Side-chain replacements in a nanobody against a Cellvibrio DUF4274 domain-containing protein

The target was a DUF4274 domain-containing protein from Cellvibrio.

Target sequence: MAKFRVSFWRKWFIKRHFFQWSLYKPEGFMPNKKLFLKLKHPAELHYLSEIYNWDDGSTVLEWVLESNLCSKATANLLFWRAAPDWYLKFDPNDLESCPVINRDGFRVIQKVLKKYKDNNFSEFQIEFDPAKEIEEITSKDRKWEVPNEMYEKLSGLKVV

Starting nanobody, numbered sequentially along its chain: EVQLVESGGGLVQAGGSLGLSCSASGLIFRLYDMGWYRQAPGKQREFVARIFIGGLTDYADTVKGRFTISRDNAKNTVYLQMNSLKPEDTAVYYCSSHRYPLLEYWGQGTLVTVSS

Predicted starting complex, target first:
């Protein structure tokens, strides 16, 4: 299996600036967009997305999804990490139908679905298997369905 | 069905050490922040320690320097090493798991008694 390595130094930079920092800074940590823009490779965005703590809000993940460096695999990963099963009971076109404390995840879901519709991804191919990220969908009161394309296994390089 | 099962509780002398473990099943463990809470008789449940999916840790002030949380994702297990134990550490210790947006699971607890 072909691999792409994110260097130790780049992993350190990502962890230092974007991983769980709001929980260690009681005054509220705000992520820095200028530091985010120093991430220059699709694999770096993918690594960031893999380690991100979702309780830290959606701002950084929204930047990932807005970036031209975002690969299809990274968007698909973020979709499943948002736990879309929990959101099936809310109107996907009305963020306010979702409770305020959970809207961060719904924003990510909506941005991923829009990015898929626009097909605006980096051409850098990253491997991704949705089956390894899915916990069983159990929602009974569905307002929408997960599009079939979100279940497709993607070929590409394994980010290590 | 998600299960969190604590073990390692018991009676220990003040100044001693004890290691707790919590085995998880029915969830994708690497996607969960894991934690320990405790509840002494007649008191509210209180935070002890947690370990995030990226490996960073957080501790209550009352246990900093004495307790160490760790995890082994390959074994679906979280640990709490407790050193320099005091009678005030006597409590039922609960394992917890959390995943955004509202997934939260609790173990049944394991009793730790620290004698003077």
């Amino acid at each position: 299996m072909a691999k792409f390595r994110v260097s130790f130094w780049r992993k350190w930079f990502i962890k230092r600036h974007f991983f769980q920092w709001s929980l260690y800074k009681p005054e509220g940590f705000m992520p820095n967009k200028k530091l985010f823009l120093k991430l220059k490779h699709p694999a770096e965005l993918h690594y960031l997305s893999e380690i991100y703590n979702w309780d830290d809000g959606s701002t950084v993940l929204e930047w990932v999804l807005e970036s031209n460096l975002c690969s299809k695999a990274t968007a698909n990963l973020l979709f499943w990490r948002a736990a879309p099963d929990w959101y099936l009971k809310f109107d996907p076109n009305d963020l306010e139908s979702c409770p305020v404390i959970n809207r961060d995840g719904f924003r990510v879901i909506q941005k991923v679905l829009k990015k898929y519709k626009d097909n605006n991804f980096s051409e850098f191919q990253i491997e991704f298997d949705p089956a390894k990220e899915i916990e069983e969908i159990t929602s009974k009161d569905r307002k929408w369905e997960v599009p079939n394309e979100m279940y497709e296994k993607l070929s590409g390089l394994k980010v290590v | 069905e998600v299960q969190l099962v604590e073990s390692g509780g018991g009676l220990v002398q003040a100044g001693g050490s004890l290691g707790l473990s919590c085995s998880a099943s029915g969830l994708i463990f690497r996607l969960y922040d894991m934690g320990w809470y405790r509840q002494a008789p007649g008191k509210q449940r209180e935070f002890v320690a947690r370990i995030f999916i990226g490996g960073l840790t957080d501790y209550a002030d009352t246990v900093k320097g004495r307790f160490t949380i760790s995890r082994d994702n390959a074994k679906n297990t979280v640990y709490l090493q407790m050193n320099s134990l005091k009678p005030e550490d006597t409590a039922v210790y609960y394992c917890s798991s959390h995943r955004y947006p509202l997934l939260e699971y609790w173990g049944q607890g394991t009793l730790v008694t620290v004698s003077s």

Every structure here was computed, and every effect on binding was a prediction from the modelled interface rather than a measurement.

1. The first variant changed leucine 27 to valine and aspartate 33 to alanine; predicted target binding was preserved. In CDR1, either side chain at 27 only grazed the target's Glu135. Asp33 had sat near the target's Asp55, and alanine removed that pairing of negative charges without forming a steady contact. Any relief brought no net benefit, so the starting design remained the parent.

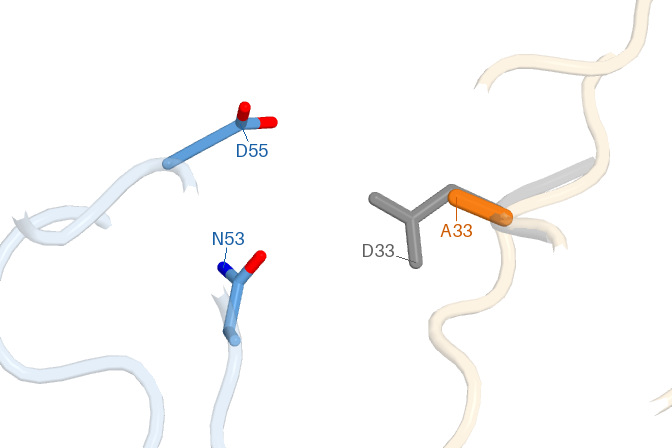
Aspartate 33 to alanine near target Asn53 and Asp55, with the old side chain gray, the new one orange and target residues blue. Only one of the repeated predictions is pictured each time, with dashes for its possible hydrogen bonds; the discussion ignores those that don't recur across predictions.

2. Against the target, arginine 30 to serine with isoleucine 53 to arginine made for an essentially unchanged binder in the prediction. Ser30 gave up a salt bridge to the target's Glu133 and a hydrogen bond to its Lys132 backbone. The pose shifted, and Arg53 in CDR2 bridged to Glu133 instead, while lying against the target's like-charged Arg81. One arginine may have stood in for the other. The parent was kept.

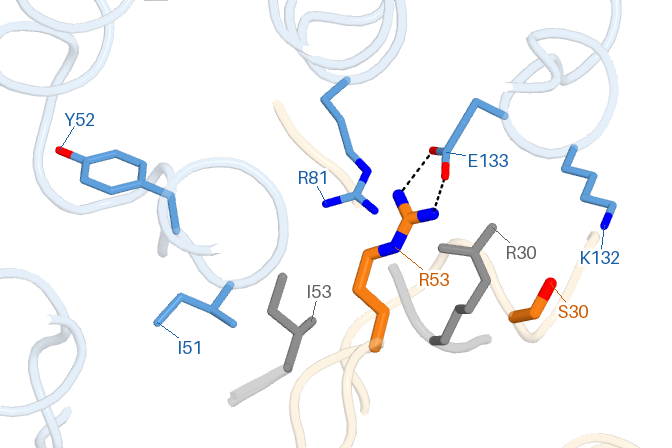
Arginine 30 to serine and isoleucine 53 to arginine, with target Arg81, Lys132 and Glu133.

3. Relative to the parent, isoleucine 53 to valine gave an equivalent predicted binder. Isoleucine had skimmed the target's Ile51 and Tyr52, and valine skimmed its Glu50 and Arg81. With so little contact, one methylene group apparently mattered little, and valine was not adopted.

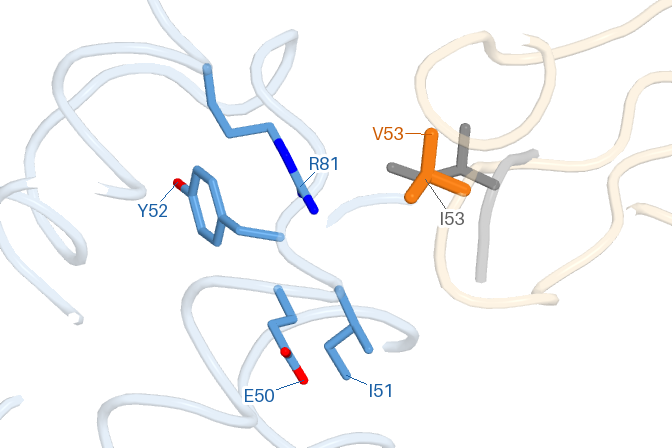
Isoleucine 53 to valine, with target Glu50, Ile51, Tyr52 and Arg81.

4. This variant changed arginine 30 to glutamine and tyrosine 32 to histidine; predicted binding was diminished. Gln30 lost the bonds to the target's Lys132 and Glu133, this time with no new arginine to compensate. His32 kept tyrosine's hydrogen bond to the target's Glu135, but the smaller ring no longer rested against it. Either loss could have been responsible, and both replacements were dropped.

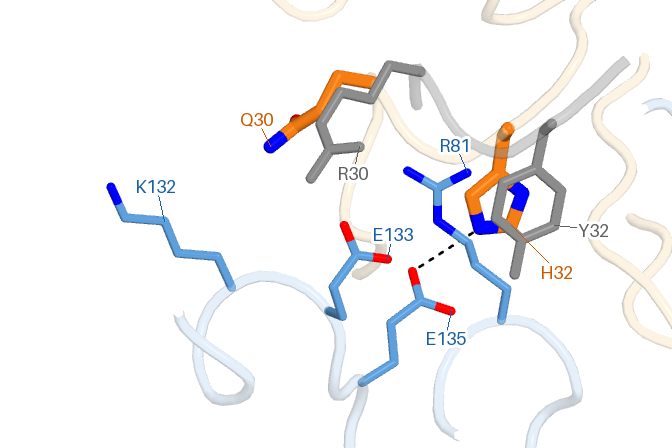
Arginine 30 to glutamine and tyrosine 32 to histidine, with target Lys132, Glu133 and Glu135.

5. Aspartate 58 to tyrosine with leucine 103 to phenylalanine made for a better predicted binder. Both original side chains had been marginal to the interface. Now Tyr58 in CDR2 lay against the target's Tyr24, and Phe103 in CDR3 reached its Ile137. The binder's Arg50 also gained a salt bridge to the target's Asp55. The rings plausibly buried more nonpolar surface, though their contributions could not be separated. This variant became the parent.

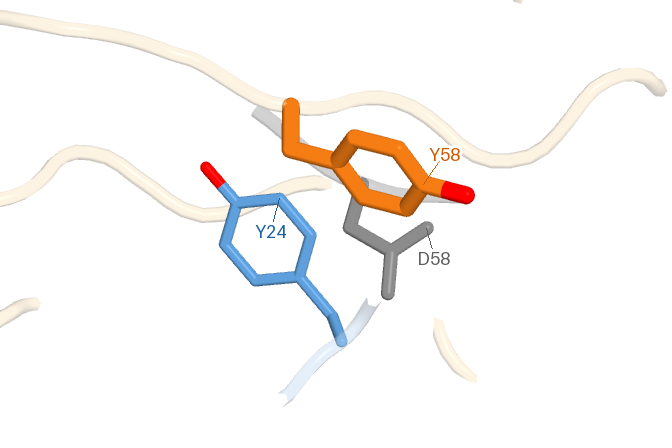
Aspartate 58 to tyrosine, with target Tyr24.

6. Compared with that parent, glycine 54 to serine gave a better binder of the target in the model. Glycine had scarcely reached Ile51, on a target helix. Serine settled against it, as did the binder's Leu56, although Arg30 lost its salt bridge to the target's Glu133. A small side chain may have filled a gap or steadied CDR2. Ser54 was carried forward.

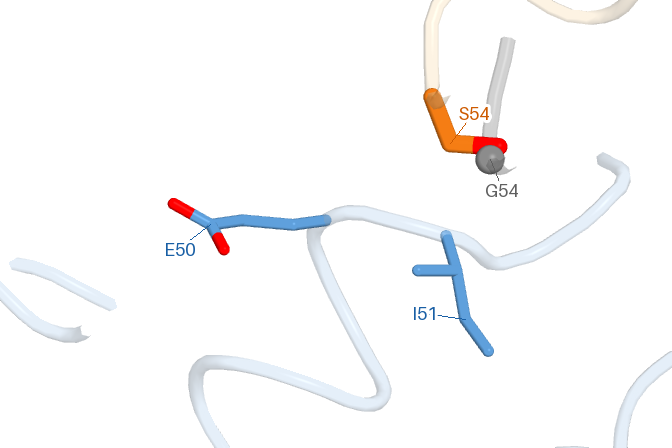
Glycine 54 to serine, with target Glu50 and Ile51.

7. The next variant changed leucine 31 to arginine and serine 54 to arginine; predicted binding was greatly diminished. In the parent, Leu31 lay against the target's Glu133 and Glu135, and Ser54 against its Ile51. The variant could not be placed reliably on the target, so no new contacts could explain the result. Long, charged side chains may have fitted poorly at one or both sites. The parent stood.

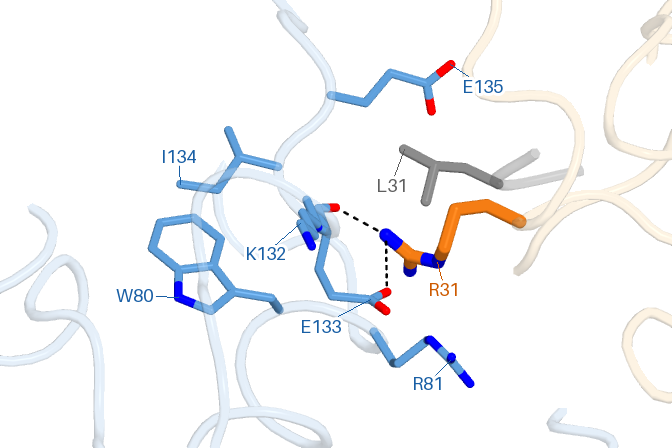
Leucine 31 to arginine, with target Arg81, Glu133 and Glu135.

8. Isoleucine 28 to threonine with isoleucine 53 to arginine made for much the same predicted binder. Thr28 kept the backbone hydrogen bond and close contact with the target's Glu135, and added a hydrogen bond through its side chain. Arg53 again bridged to the target's Glu133 beside its Arg81. The cost of shedding water and the nearby positive charge may have offset these polar gains. Neither replacement was retained.

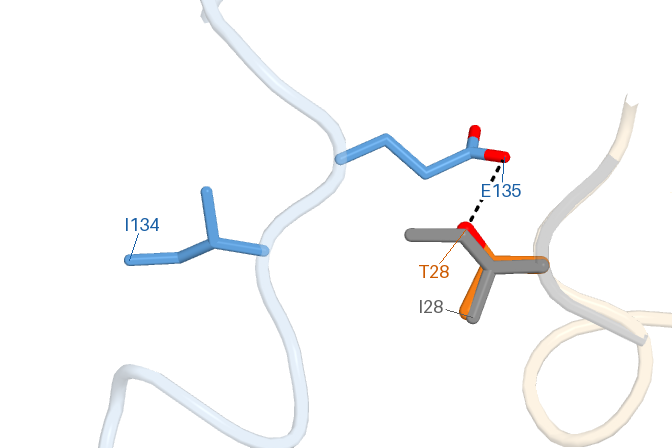
Isoleucine 28 to threonine, with target Ile134 and Glu135.

9. Relative to the parent, tyrosine 100 to tryptophan left the nanobody an equivalent binder in the prediction. This CDR3 tyrosine sat against the target's Trp54 and Gly105, hydrogen bonding to its Tyr87 and to the backbone of its Asn102 and Gly105. Tryptophan lost the backbone bonds but kept the bond to Tyr87 and spread onto the target's Ala82, Asn102 and Asp104. Broader packing seemed to balance the lost bonds, and tyrosine stayed.

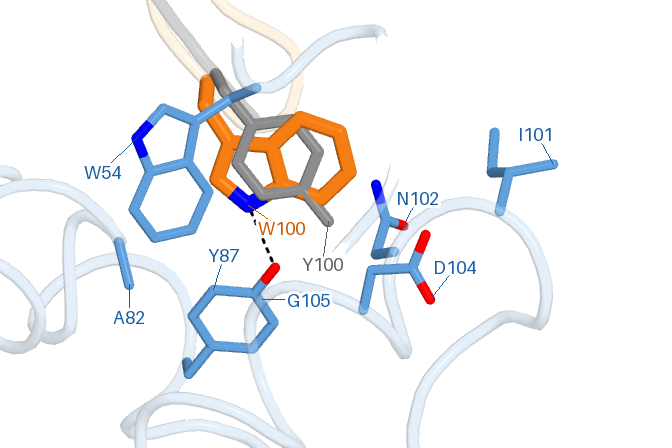
Tyrosine 100 to tryptophan, with target Trp54, Ala82, Tyr87, Asn102, Asp104 and Gly105.

10. This variant changed phenylalanine 52 to valine and isoleucine 53 to arginine; predicted binding fell sharply. The binder's Phe52 had spanned the target's Phe19, Trp21 and Asn53, whereas valine reached only Phe19. Arg53 made the same contacts as in variants that had tolerated it, so losing the ring from this aromatic patch was the likelier cause. The pair was discarded.

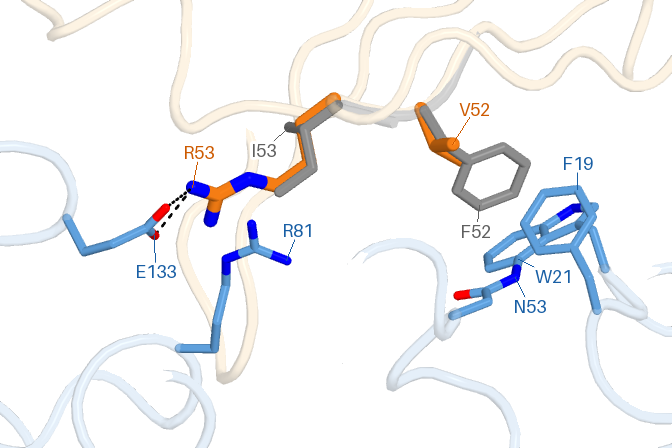
Phenylalanine 52 to valine and isoleucine 53 to arginine, with target Phe19, Trp21, Asn53, Arg81 and Glu133.

11. Leucine 31 to arginine with leucine 56 to tyrosine made for a far worse predicted binder. Arg31 formed a salt bridge to the target's Glu133, but pressed against its like-charged Arg81 and left its Glu135. The binder's Ile28 also lost its backbone bond to Glu135. Tyr56 kept the target's Lys15 and Phe19 but lost its Ile51. Both variants with Arg31 had now fared badly, which cast suspicion on it without isolating it. The parent was unchanged.

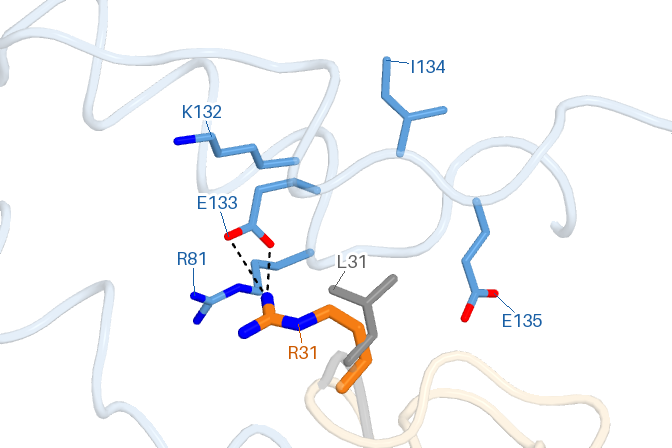
Leucine 31 to arginine, with target Arg81, Glu133 and Glu135.

12. Measured against the parent in the model, leucine 56 to proline with tyrosine 58 to aspartate gave a much poorer binder. Proline held only the target's Phe19, losing its Lys15 and Ile51, and may have constrained the CDR2 backbone. Asp58 traded the target's Trp21 and Lys25 for its Leu23, while the binder's framework Phe47 lost the target's Trp21 and Tyr24. The nonpolar contact appeared to thin broadly, and neither replacement was kept.

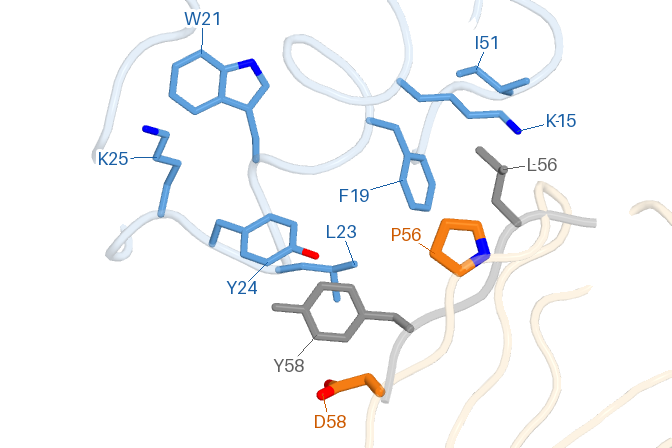
Leucine 56 to proline and tyrosine 58 to aspartate, with target Lys15, Phe19, Trp21, Leu23, Lys25 and Ile51.

13. The next variant changed tyrosine 58 to aspartate and histidine 98 to arginine; predicted binding was diminished. Arg98 in CDR3 turned a glancing contact with the target's Asp55 into a salt bridge, and Asp58 hydrogen bonded to the target's Tyr24. However, the binder's positions 47, 50 and 58 all lost contact with the target's Trp21. The polar gains apparently could not repay that loss, and the parent remained.

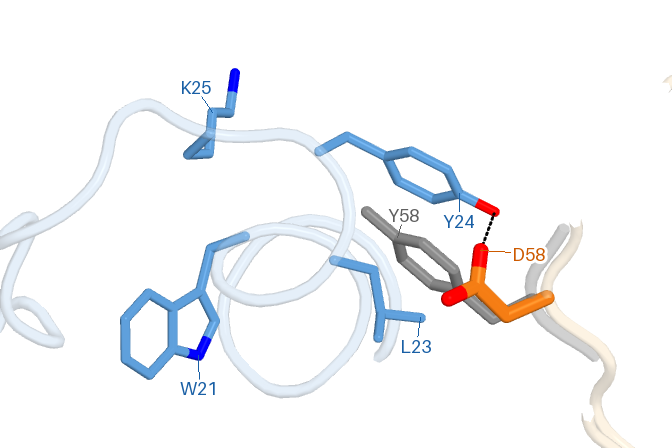
Tyrosine 58 to aspartate, with target Trp21, Leu23, Tyr24 and Lys25.

14. Against the target, leucine 31 to serine with tyrosine 100 to glycine made for a worse binder in the prediction. Ser31 hydrogen bonded to the target's Glu133 but lost leucine's packing. Gly100 surrendered the ring and its hydrogen bonds, only brushing the target's Trp54 and Arg81. The emptied aromatic site was a plausible cause, although position 31 could have shared the blame. The variant was set aside.

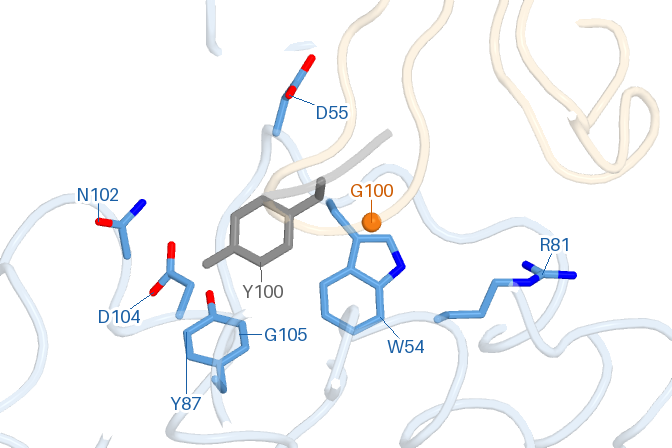
Tyrosine 100 to glycine, with target Trp54, Arg81, Tyr87, Asn102 and Gly105.

15. Relative to the parent, isoleucine 53 to arginine with leucine 102 to valine gave a better predicted binder. Arg53 stayed against the target's Arg81, as isoleucine had, and added the salt bridge to its Glu133. Val102 in CDR3 rested on the target's Trp86, just as leucine had. Since Arg53 had brought no gain with other partners, valine or the combination may have mattered, but the contacts did not show how. This variant became the parent.

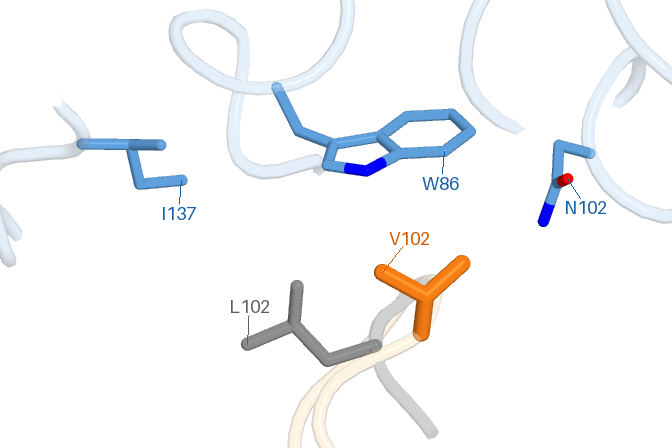
Leucine 102 to valine, with target Trp86, Asn102 and Ile137.

16. This variant changed tyrosine 58 to aspartate and valine 102 to leucine; predicted binding was diminished. Leu102 still met the target's Trp86. Asp58 only grazed the target's Leu23, and the binder's positions 47, 50 and 58 again lost the target's Trp21. That recurring loss pointed toward position 58, though the leucine may have contributed. The parent was kept.

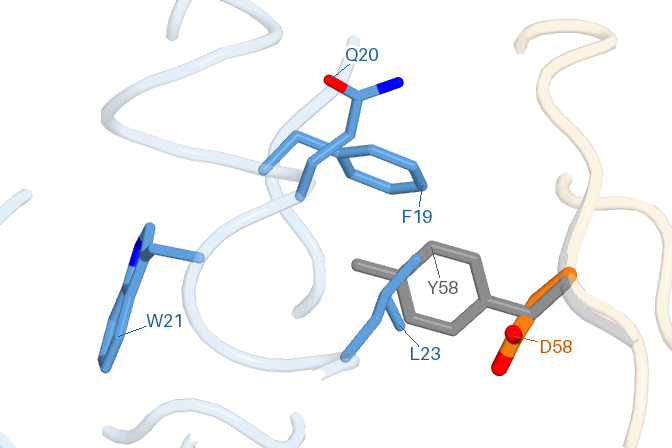
Tyrosine 58 to aspartate, with target Phe19, Trp21 and Leu23.

The best design overall was variant 15, which carried Arg53, Ser54, Tyr58, Val102 and Phe103. It had a confidently modelled interface and was predicted to bind far better than the starting nanobody.

Final sequence: EVQLVESGGGLVQAGGSLGLSCSASGLIFRLYDMGWYRQAPGKQREFVARIFRSGLTYYADTVKGRFTISRDNAKNTVYLQMNSLKPEDTAVYYCSSHRYPVFEYWGQGTLVTVSS

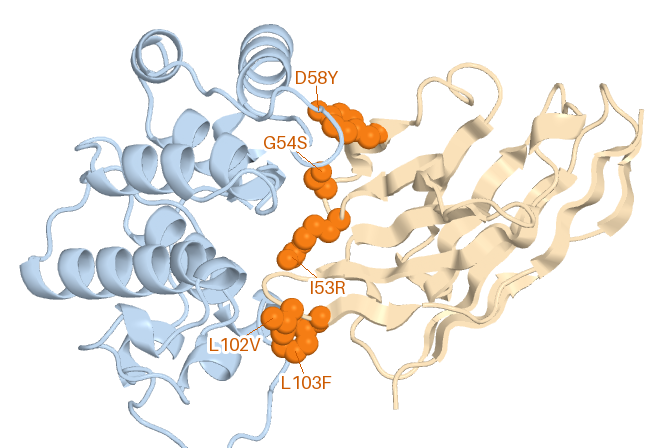
The final complex, with the target pale blue, the binder pale orange and side chains that differ from the start as orange spheres.

The predictions favored covering the target's Phe19, Trp21 and Ile51 with aromatic rings at binder positions 52 and 58, leucine at 56 and a small serine at 54. In CDR3 they favored tyrosine or tryptophan at 100, beside the target's Trp54 and Tyr87, with nonpolar Pro101, Val102 and Phe103 along its Trp86 and Ile137. In CDR1, Ile28 or Thr28, Leu31 and Tyr32 held the target's Glu135. Binder arginines 50, 53 and 99 paired with the target's Asp55, Glu133 and Glu135, respectively, although positions 50, 99 and 101 were never varied.

Most evidence on what to avoid came from paired replacements. It argued against losing the rings at binder positions 52, 58 and 100, against displacing leucine at 31 or 56, and possibly against arginine at 54. Added salt bridges did not rescue predicted binding when close packing was lost.